Tuning a minibinder against a phage head-tail connector protein

The target is a phage gp6-like head-tail connector protein, or possibly one domain of it. Its binding site is a mostly helical surface that mixes nonpolar side chains with polar and charged ones.

Target sequence: MSVISLTIARHHLRDPDDDDEYLELLIEAAEGQAMDYLNRRFYADQEALELAVAVGDAGERPMVSNKQISAACLLILGHLYANREDVVIGTIATELPKGSAALLTPHRIGWGV

Starting binder, 63 residues: SNSDELSEITRFILSILAGAAIQMIQQLIEAIKKGDKGEVKERFEALIAFLEEAIESIKKILN

Predicted structure:
């Protein structure tokens, strides 16, 4: 379940010309990058988290989203959108913007080893 | 009054960004209370990095 709605994404990106399907893929990519950085999954609310746990999809130490997670996803989405035409293979895919990483860092698990 | 009012969606986005800043400041305050010099430096640098990245979005939202 996404923490960024398509409506919020379009507003954040200032009503882009791209279709809904493309923007939904970017939203999924942004949230995926955030979860990869965290080394854990997050969910929009407690109900979504509990459902994921019940079906075995939540992994280690899942969490409910918060303002830092939401802000990070919005910033990552903006970054992916701004760079959608200038793909530098390996460079863009491996580096979060500094502000997004800073928001996520306090919630990371399993890092430092 | 319409030109001077923020839309519901704009207010929601700004509240997310402002809420994130509040959480970062709370984390900084806790580091200060613990007296952990390294964590205090890290939390200040994190807050600065967030604001630097968010500034362009905030400017666009308020235009």
């Amino acid at each position: 379940m996404s923490v960024i709605s398509l409506t919020i994404a379009r507003h954040h990106l200032r009503d882009p010309d791209d279709d809904d399907e493309y923007l939904e893929l970017l939203i999924e990519a942004a949230e995926g990058q955030a979860m990869d950085y965290l080394n854990r999954r997050f969910y929009a609310d407690q109900e979504a988290l509990e459902l994921a746990v019940a079906v075995g999809d939540a992994g280690e130490r899942p969490m409910v989203s918060n303002k830092q997670i939401s802000a990070a996803c919005l910033l990552i989405l903006g970054h992916l959108y701004a760079n959608r035409e200038d793909v530098v293979i390996g460079t863009i895919a491996t580096e979060l913007p500094k502000g997004s990483a800073a928001l996520l860092t306090p919630h990371r698990i399993g890092w430092g080893v | 009054s319409n030109s001077d009012e923020l839309s519901e969606i704009t207010r929601f986005i700004l509240s997310i960004l402002a809420g994130a800043a509040i959480q970062m400041i709370q984390q900084l305050i806790e580091a200060i209370k613990k007296g952990d010099k390294g964590e205090v430096k890290e939390r200040f640098e994190a807050l600065i990095a967030f604001l630097e990245e968010a500034i362009e979005s905030i400017k666009k939202i308020l235009n």

The binder meets this site with two helices. Structures and outcomes here are computed, not measured, with each effect reflecting how a predicted interface is rated. Every trial is made on, and compared with, the best design so far.

What does T10→D do in the binder's first helix? Result: predicted affinity rises sharply, and the swap is kept. Aspartate retains threonine's hydrogen bond to target H11 and also rests against that residue, while binder K60 loses a backbone hydrogen bond to target R14. A negative charge probably suits the neighborhood of H11 and R14.

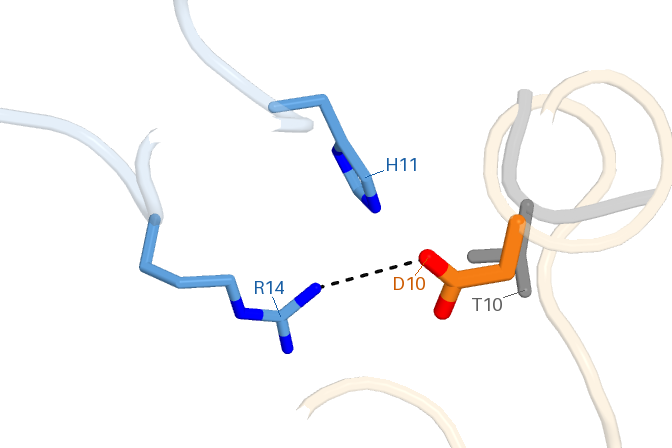
T10→D, with the old side chain in gray, the new one in orange, and target H11 and R14 in blue. In every panel, a dashed line is a polar contact in that particular model; a bond that most other predictions lack is treated as absent in the text.

Does Q27→E, farther along that helix, help or hurt? Result: it is strongly disfavored by the calculation. Glutamine hydrogen-bonds to target Q68 and lies against P106, whereas glutamate only grazes them. The two are similar in size, so the added charge or the lost hydrogen-bond donor may be responsible.

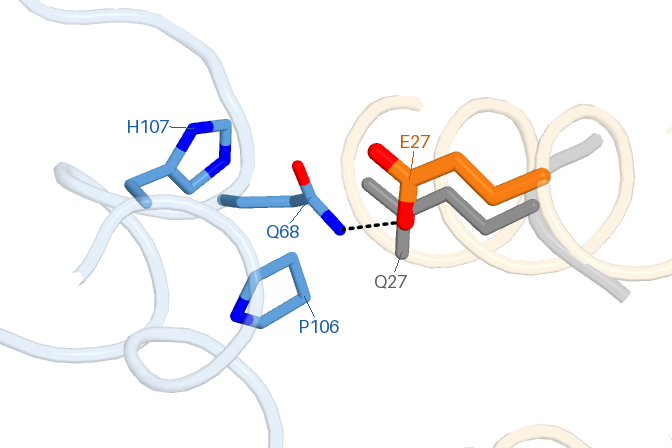
Q27→E beside target Q68, P106 and H107.

How does Q23→E + R43→A fare? Result: the pair scores below the best design so far. Glutamate keeps glutamine's hydrogen bonds to the target backbone at K67 and Q68, but its packing shifts from N66 to K67. Alanine, in the second helix, gives up arginine's faint contact with target T105 and P106. Either swap could carry the cost.

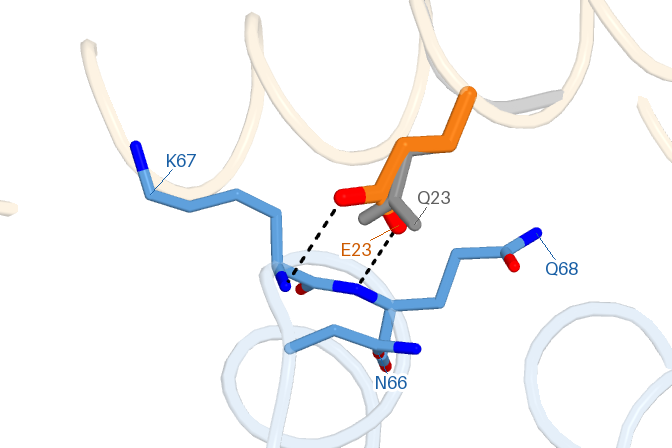
Q23→E with target N66, K67 and Q68.

What about S7→E + A49→V? Result: predicted affinity falls steeply. Binder S7, in a loop, had brushed target H11, and A49, in the second helix, had sat against target K98. The variant cannot be placed reliably, so its contacts offer no explanation.

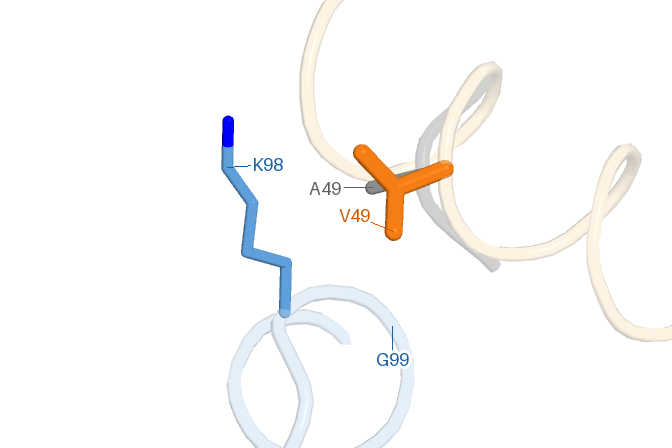
A49→V laid onto the earlier design's pose, near target K98 and G99.

What follows from D10→T + S57→L? Result: the calculation disfavors it. Threonine keeps the hydrogen bond to target H11 without aspartate's packing, while leucine in the second helix makes firmer contact with target H12 than serine did. Among other shifts, binder E53 loses its hydrogen bonds to target S100. The first trial suggests that removing aspartate is costly, but leucine's share is unclear.

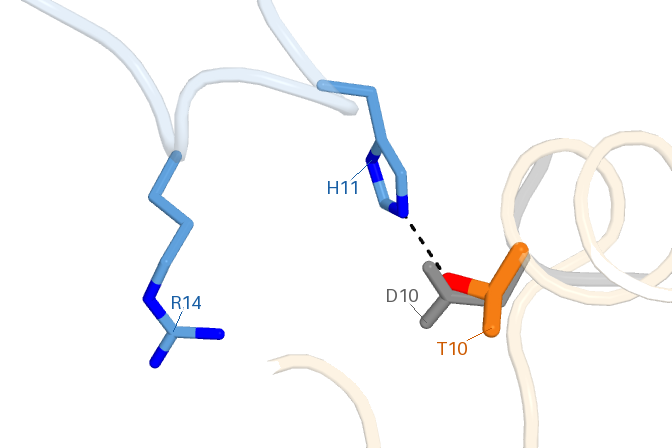
D10→T next to target H11 and R14.

What if K60→D reverses a charge late in the second helix? Result: it scores far below the best design so far. Lysine lay against target R14, and the variant has no dependable predicted arrangement. An acid might seem a natural partner for arginine, but aspartate may be too short to replace lysine's packing.

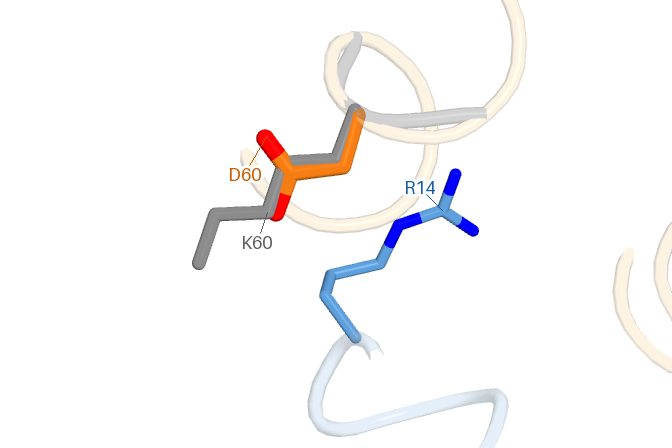
K60→D and target R14.

How does E53→W, in the same helix, turn out? Result: predicted affinity falls a long way. Glutamate fits against target L75, P97 and G99 and hydrogen-bonds to S100 and to the backbone of G99 and S100. The variant's placement is uncertain, but a bulky ring is unlikely to reproduce those bonds.

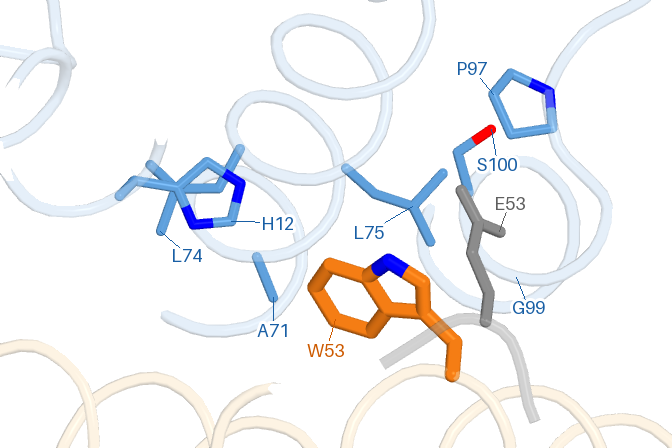
E53→W among target L75, P97, G99 and S100.

And E53→L? Result: it is heavily disfavored by the calculation. Leucine preserves the packing against target L75, P97 and G99 but makes none of the hydrogen bonds, and binder I13 and A20 lose contact with target I8 and K67, respectively. Filling this space is apparently not enough.

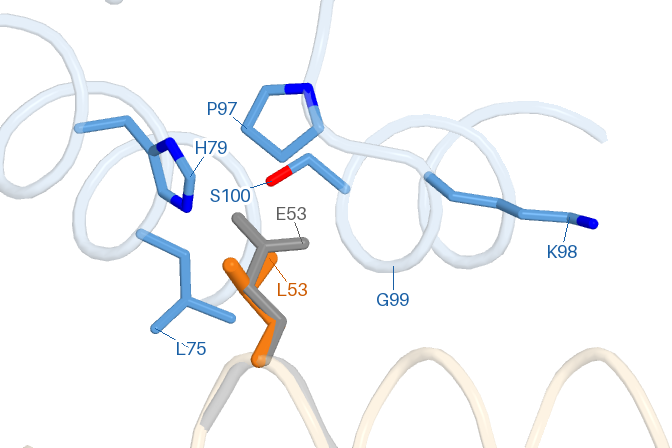
E53→L among target L75, P97, G99 and S100.

What does I16→W do in the middle of the first helix? Result: there is a large fall in predicted affinity. Isoleucine covers target S70, A71 and L74, while tryptophan trades A71 for I8. Binder I13 and Q23 also lose contact with target H11 and N66, respectively, suggesting that the larger ring disturbs how the helix sits.

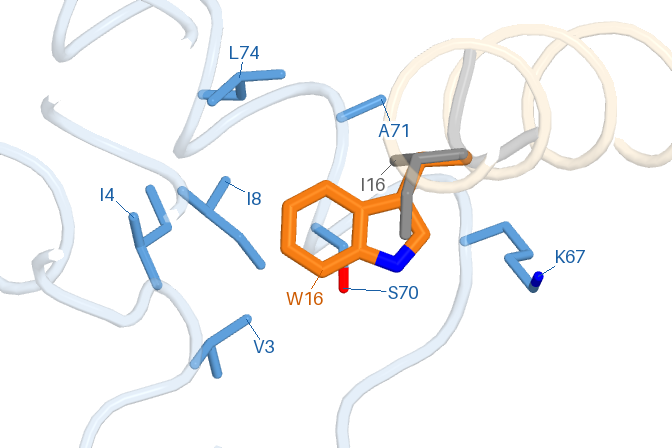
I16→W with target I8, S70, A71 and L74.

How about I13→W, one turn earlier? Result: the variant scores far below the best design so far. Isoleucine nestles among target I8, H11 and H12. Tryptophan may be too large for that space, although no trustworthy complex is available to show it.

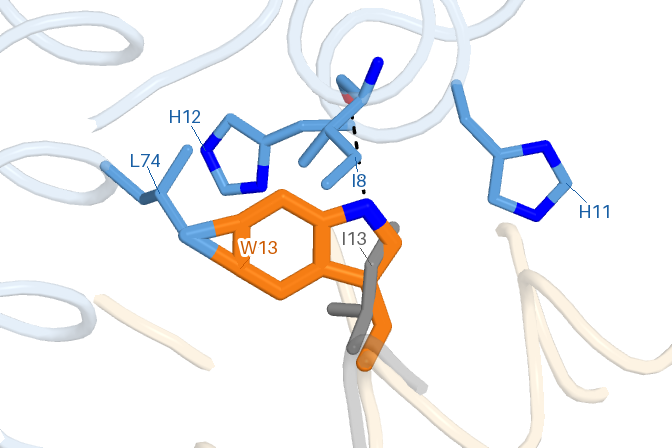
I13→W near target I8, H11, H12 and L74.

What happens with a smaller side chain, I13→V? Result: predicted affinity falls, though less than with tryptophan. One carbon shorter than isoleucine, valine loses target H11 and H12 and only skims I8. Together, the two trials suggest a close fit for isoleucine.

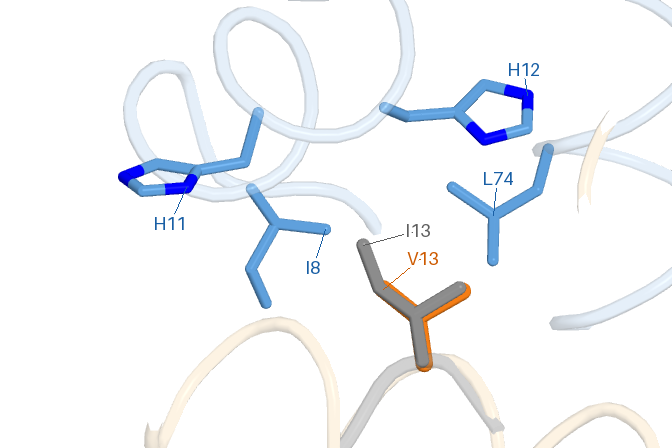
I13→V near target I8, H11, H12 and L74.

Where does Q23→S + M24→F lead? Result: the calculation strongly disfavors the pair. Glutamine had bonded to the target backbone at K67 and Q68, and methionine had touched target Q68, A102 and L103. Serine may be too short or phenylalanine too rigid, but without a reliable structure both remain guesses.

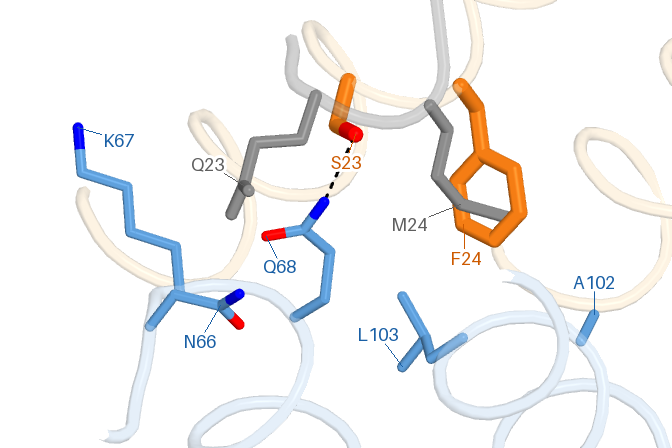
Q23→S + M24→F with target N66, K67, Q68, A102 and L103.

What comes of Q27→Y + E53→L? Result: predicted affinity falls sharply, and the binder's position becomes uncertain. The swaps replace hydrogen-bond partners of target Q68, G99 and S100. E53→L was very costly alone, so this says little about tyrosine.

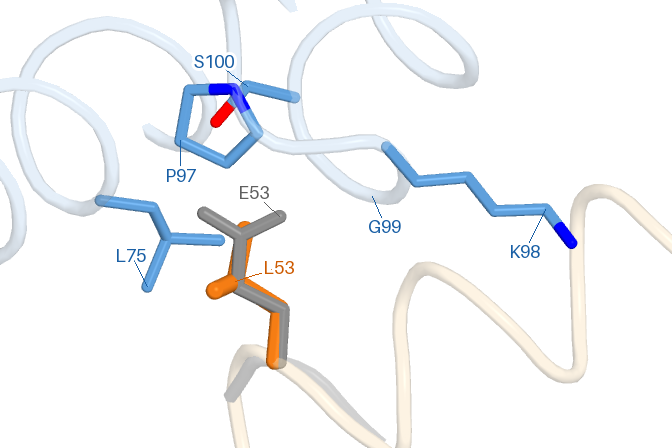
E53→L beside target L75, P97, K98, G99 and S100.

How is R43→S + A49→E rated? Result: it scores far below the best design so far. Arginine had only slight contact with target T105 and P106, alanine rested on target K98, and the variant yields no convincing complex. Both trials that enlarge binder A49 fare badly, hinting at limited room, but neither isolates that swap.

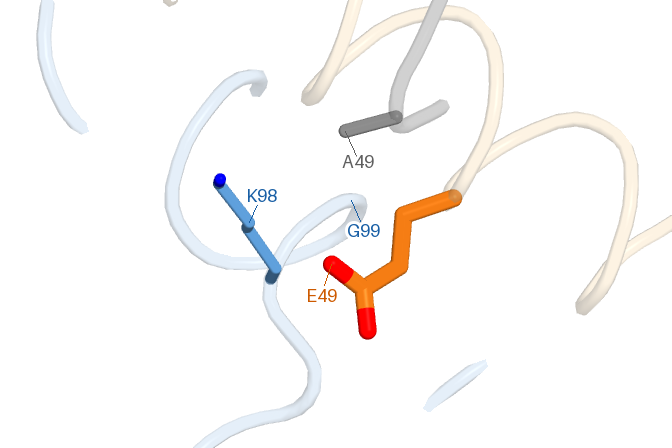
A49→E near target K98 and G99.

What does L17→Y change in the first helix? Result: it is favored by the calculation and is carried forward with D10. Leucine scarcely reached target A71, whereas tyrosine lies against both A71 and L75. Its ring probably covers nonpolar surface that leucine left unused.

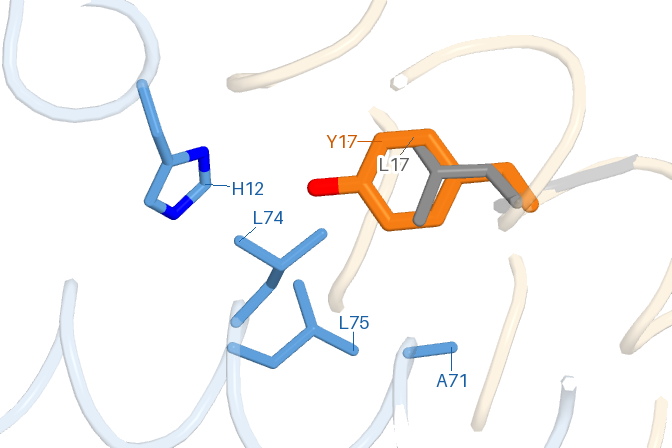
L17→Y with target H12, A71, L74 and L75.

What about another tyrosine, Q23→Y? Result: predicted affinity falls markedly. The ring contacts target Q68 and P106 but loses N66 and the backbone hydrogen bonds to K67 and Q68. Binder A20 and M24 lose contacts too, and Q27 loses its hydrogen bond. Glutamine seems to anchor this stretch of helix.

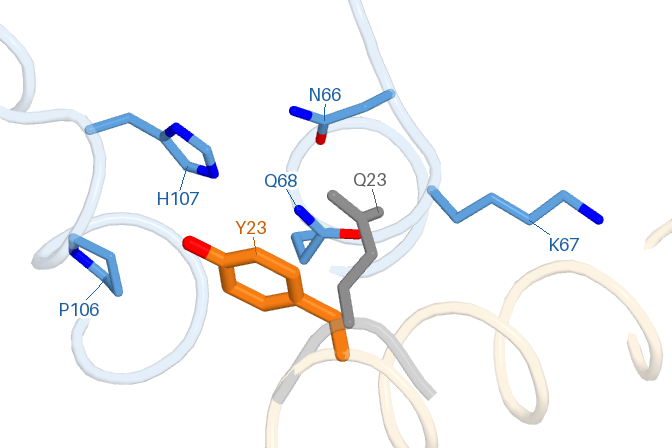
Q23→Y among target N66, K67, Q68 and P106.

How does the charge reversal E53→R fare? Result: it is strongly disfavored by the calculation, which cannot settle on a placement. Glutamate probably accepts hydrogen bonds from target G99 and S100, something the side chains of arginine, leucine and tryptophan are all unsuited to do.

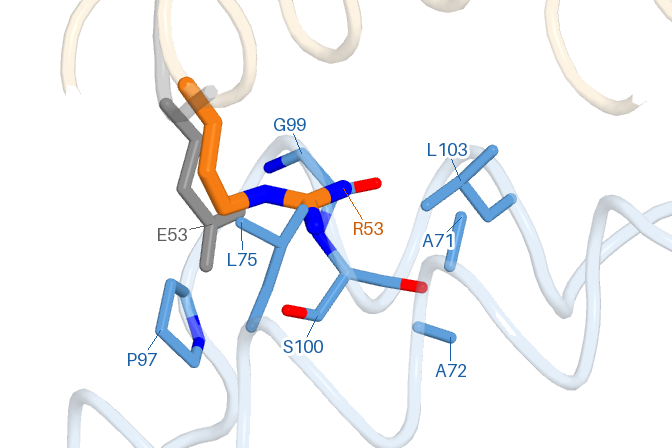
E53→R laid onto the earlier design's pose, with target L75, P97, G99 and S100.

What is the effect of I9→P + M24→S, both in the first helix? Result: the pair scores above the best design so far, and both swaps are kept. Proline retains contact with target H11 but drops I8. Serine exchanges methionine's packing against target Q68, A102 and L103 for a hydrogen bond to Q68. Elsewhere, binder Y17 reaches target L74, binder S57 hydrogen-bonds to target H12, and binder E53 trades a bond to target S100 for one to the K98 backbone. Neither swap can be credited alone.

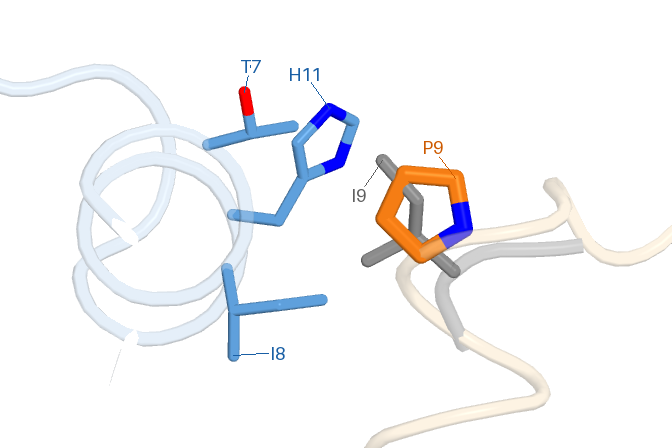
I9→P beside target T7, I8 and H11.

What does F50→L do in the second helix? Result: predicted affinity falls. Phenylalanine spans target L75 and L103, while leucine reaches only L103, and binder S57 loses its hydrogen bond to target H12. The ring's greater reach probably matters here.

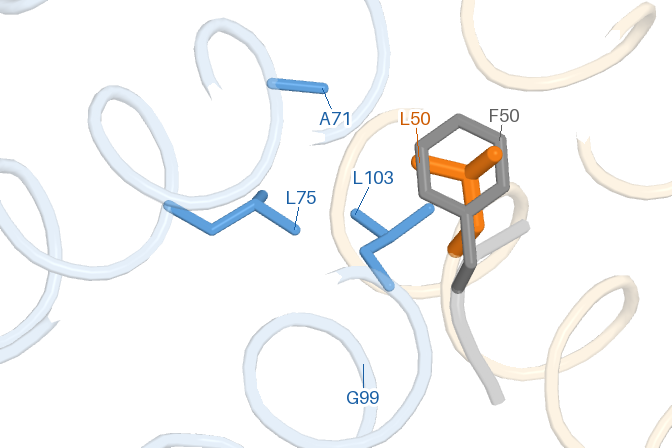
F50→L with target A71, L75, G99 and L103.

The best design overall carries I9→P + T10→D + L17→Y + M24→S. It scores far above the start, and its confidently predicted interface includes a salt bridge from binder D10 to target R14.

Final sequence: SNSDELSEPDRFILSIYAGAAIQSIQQLIEAIKKGDKGEVKERFEALIAFLEEAIESIKKILN

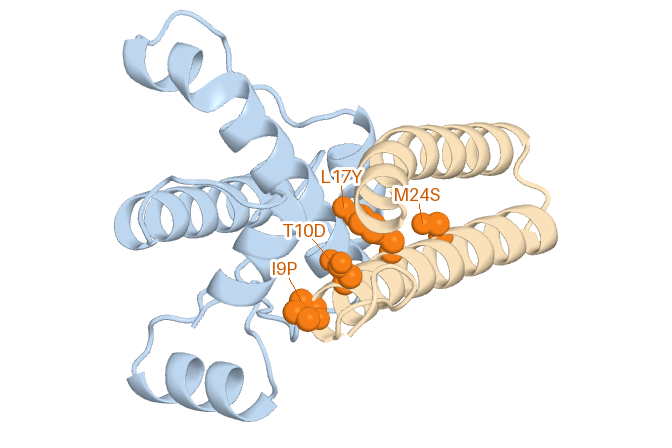
The whole final complex, with the target in pale blue, the binder in pale orange, and side chains that differ from the start as orange spheres.

Against this target, the predictions favor closely fitted nonpolar contacts flanked by specific polar ones. Binder I13 and I16 supply medium-sized, branched side chains for the target surfaces around I8 and L74, while the aromatic rings of binder Y17 and F50 cover target A71, L74, L75 and L103. Around them, the favored binder residues are aspartate at 10 for target H11 and R14, glutamines at 23 and 27 for the target's K67 and Q68 region, and glutamate at 53 for the target backbone near G99. Lysine is preferred to aspartate at binder position 60, and P9 and S24 are supported only as a pair.

The predictions argue against tryptophan at binder positions 13 and 16, against shrinking 13 or 50, and against swaps that sacrifice the hydrogen bonds at 23, 27 or 53. More tentatively, they favor keeping position 49 small.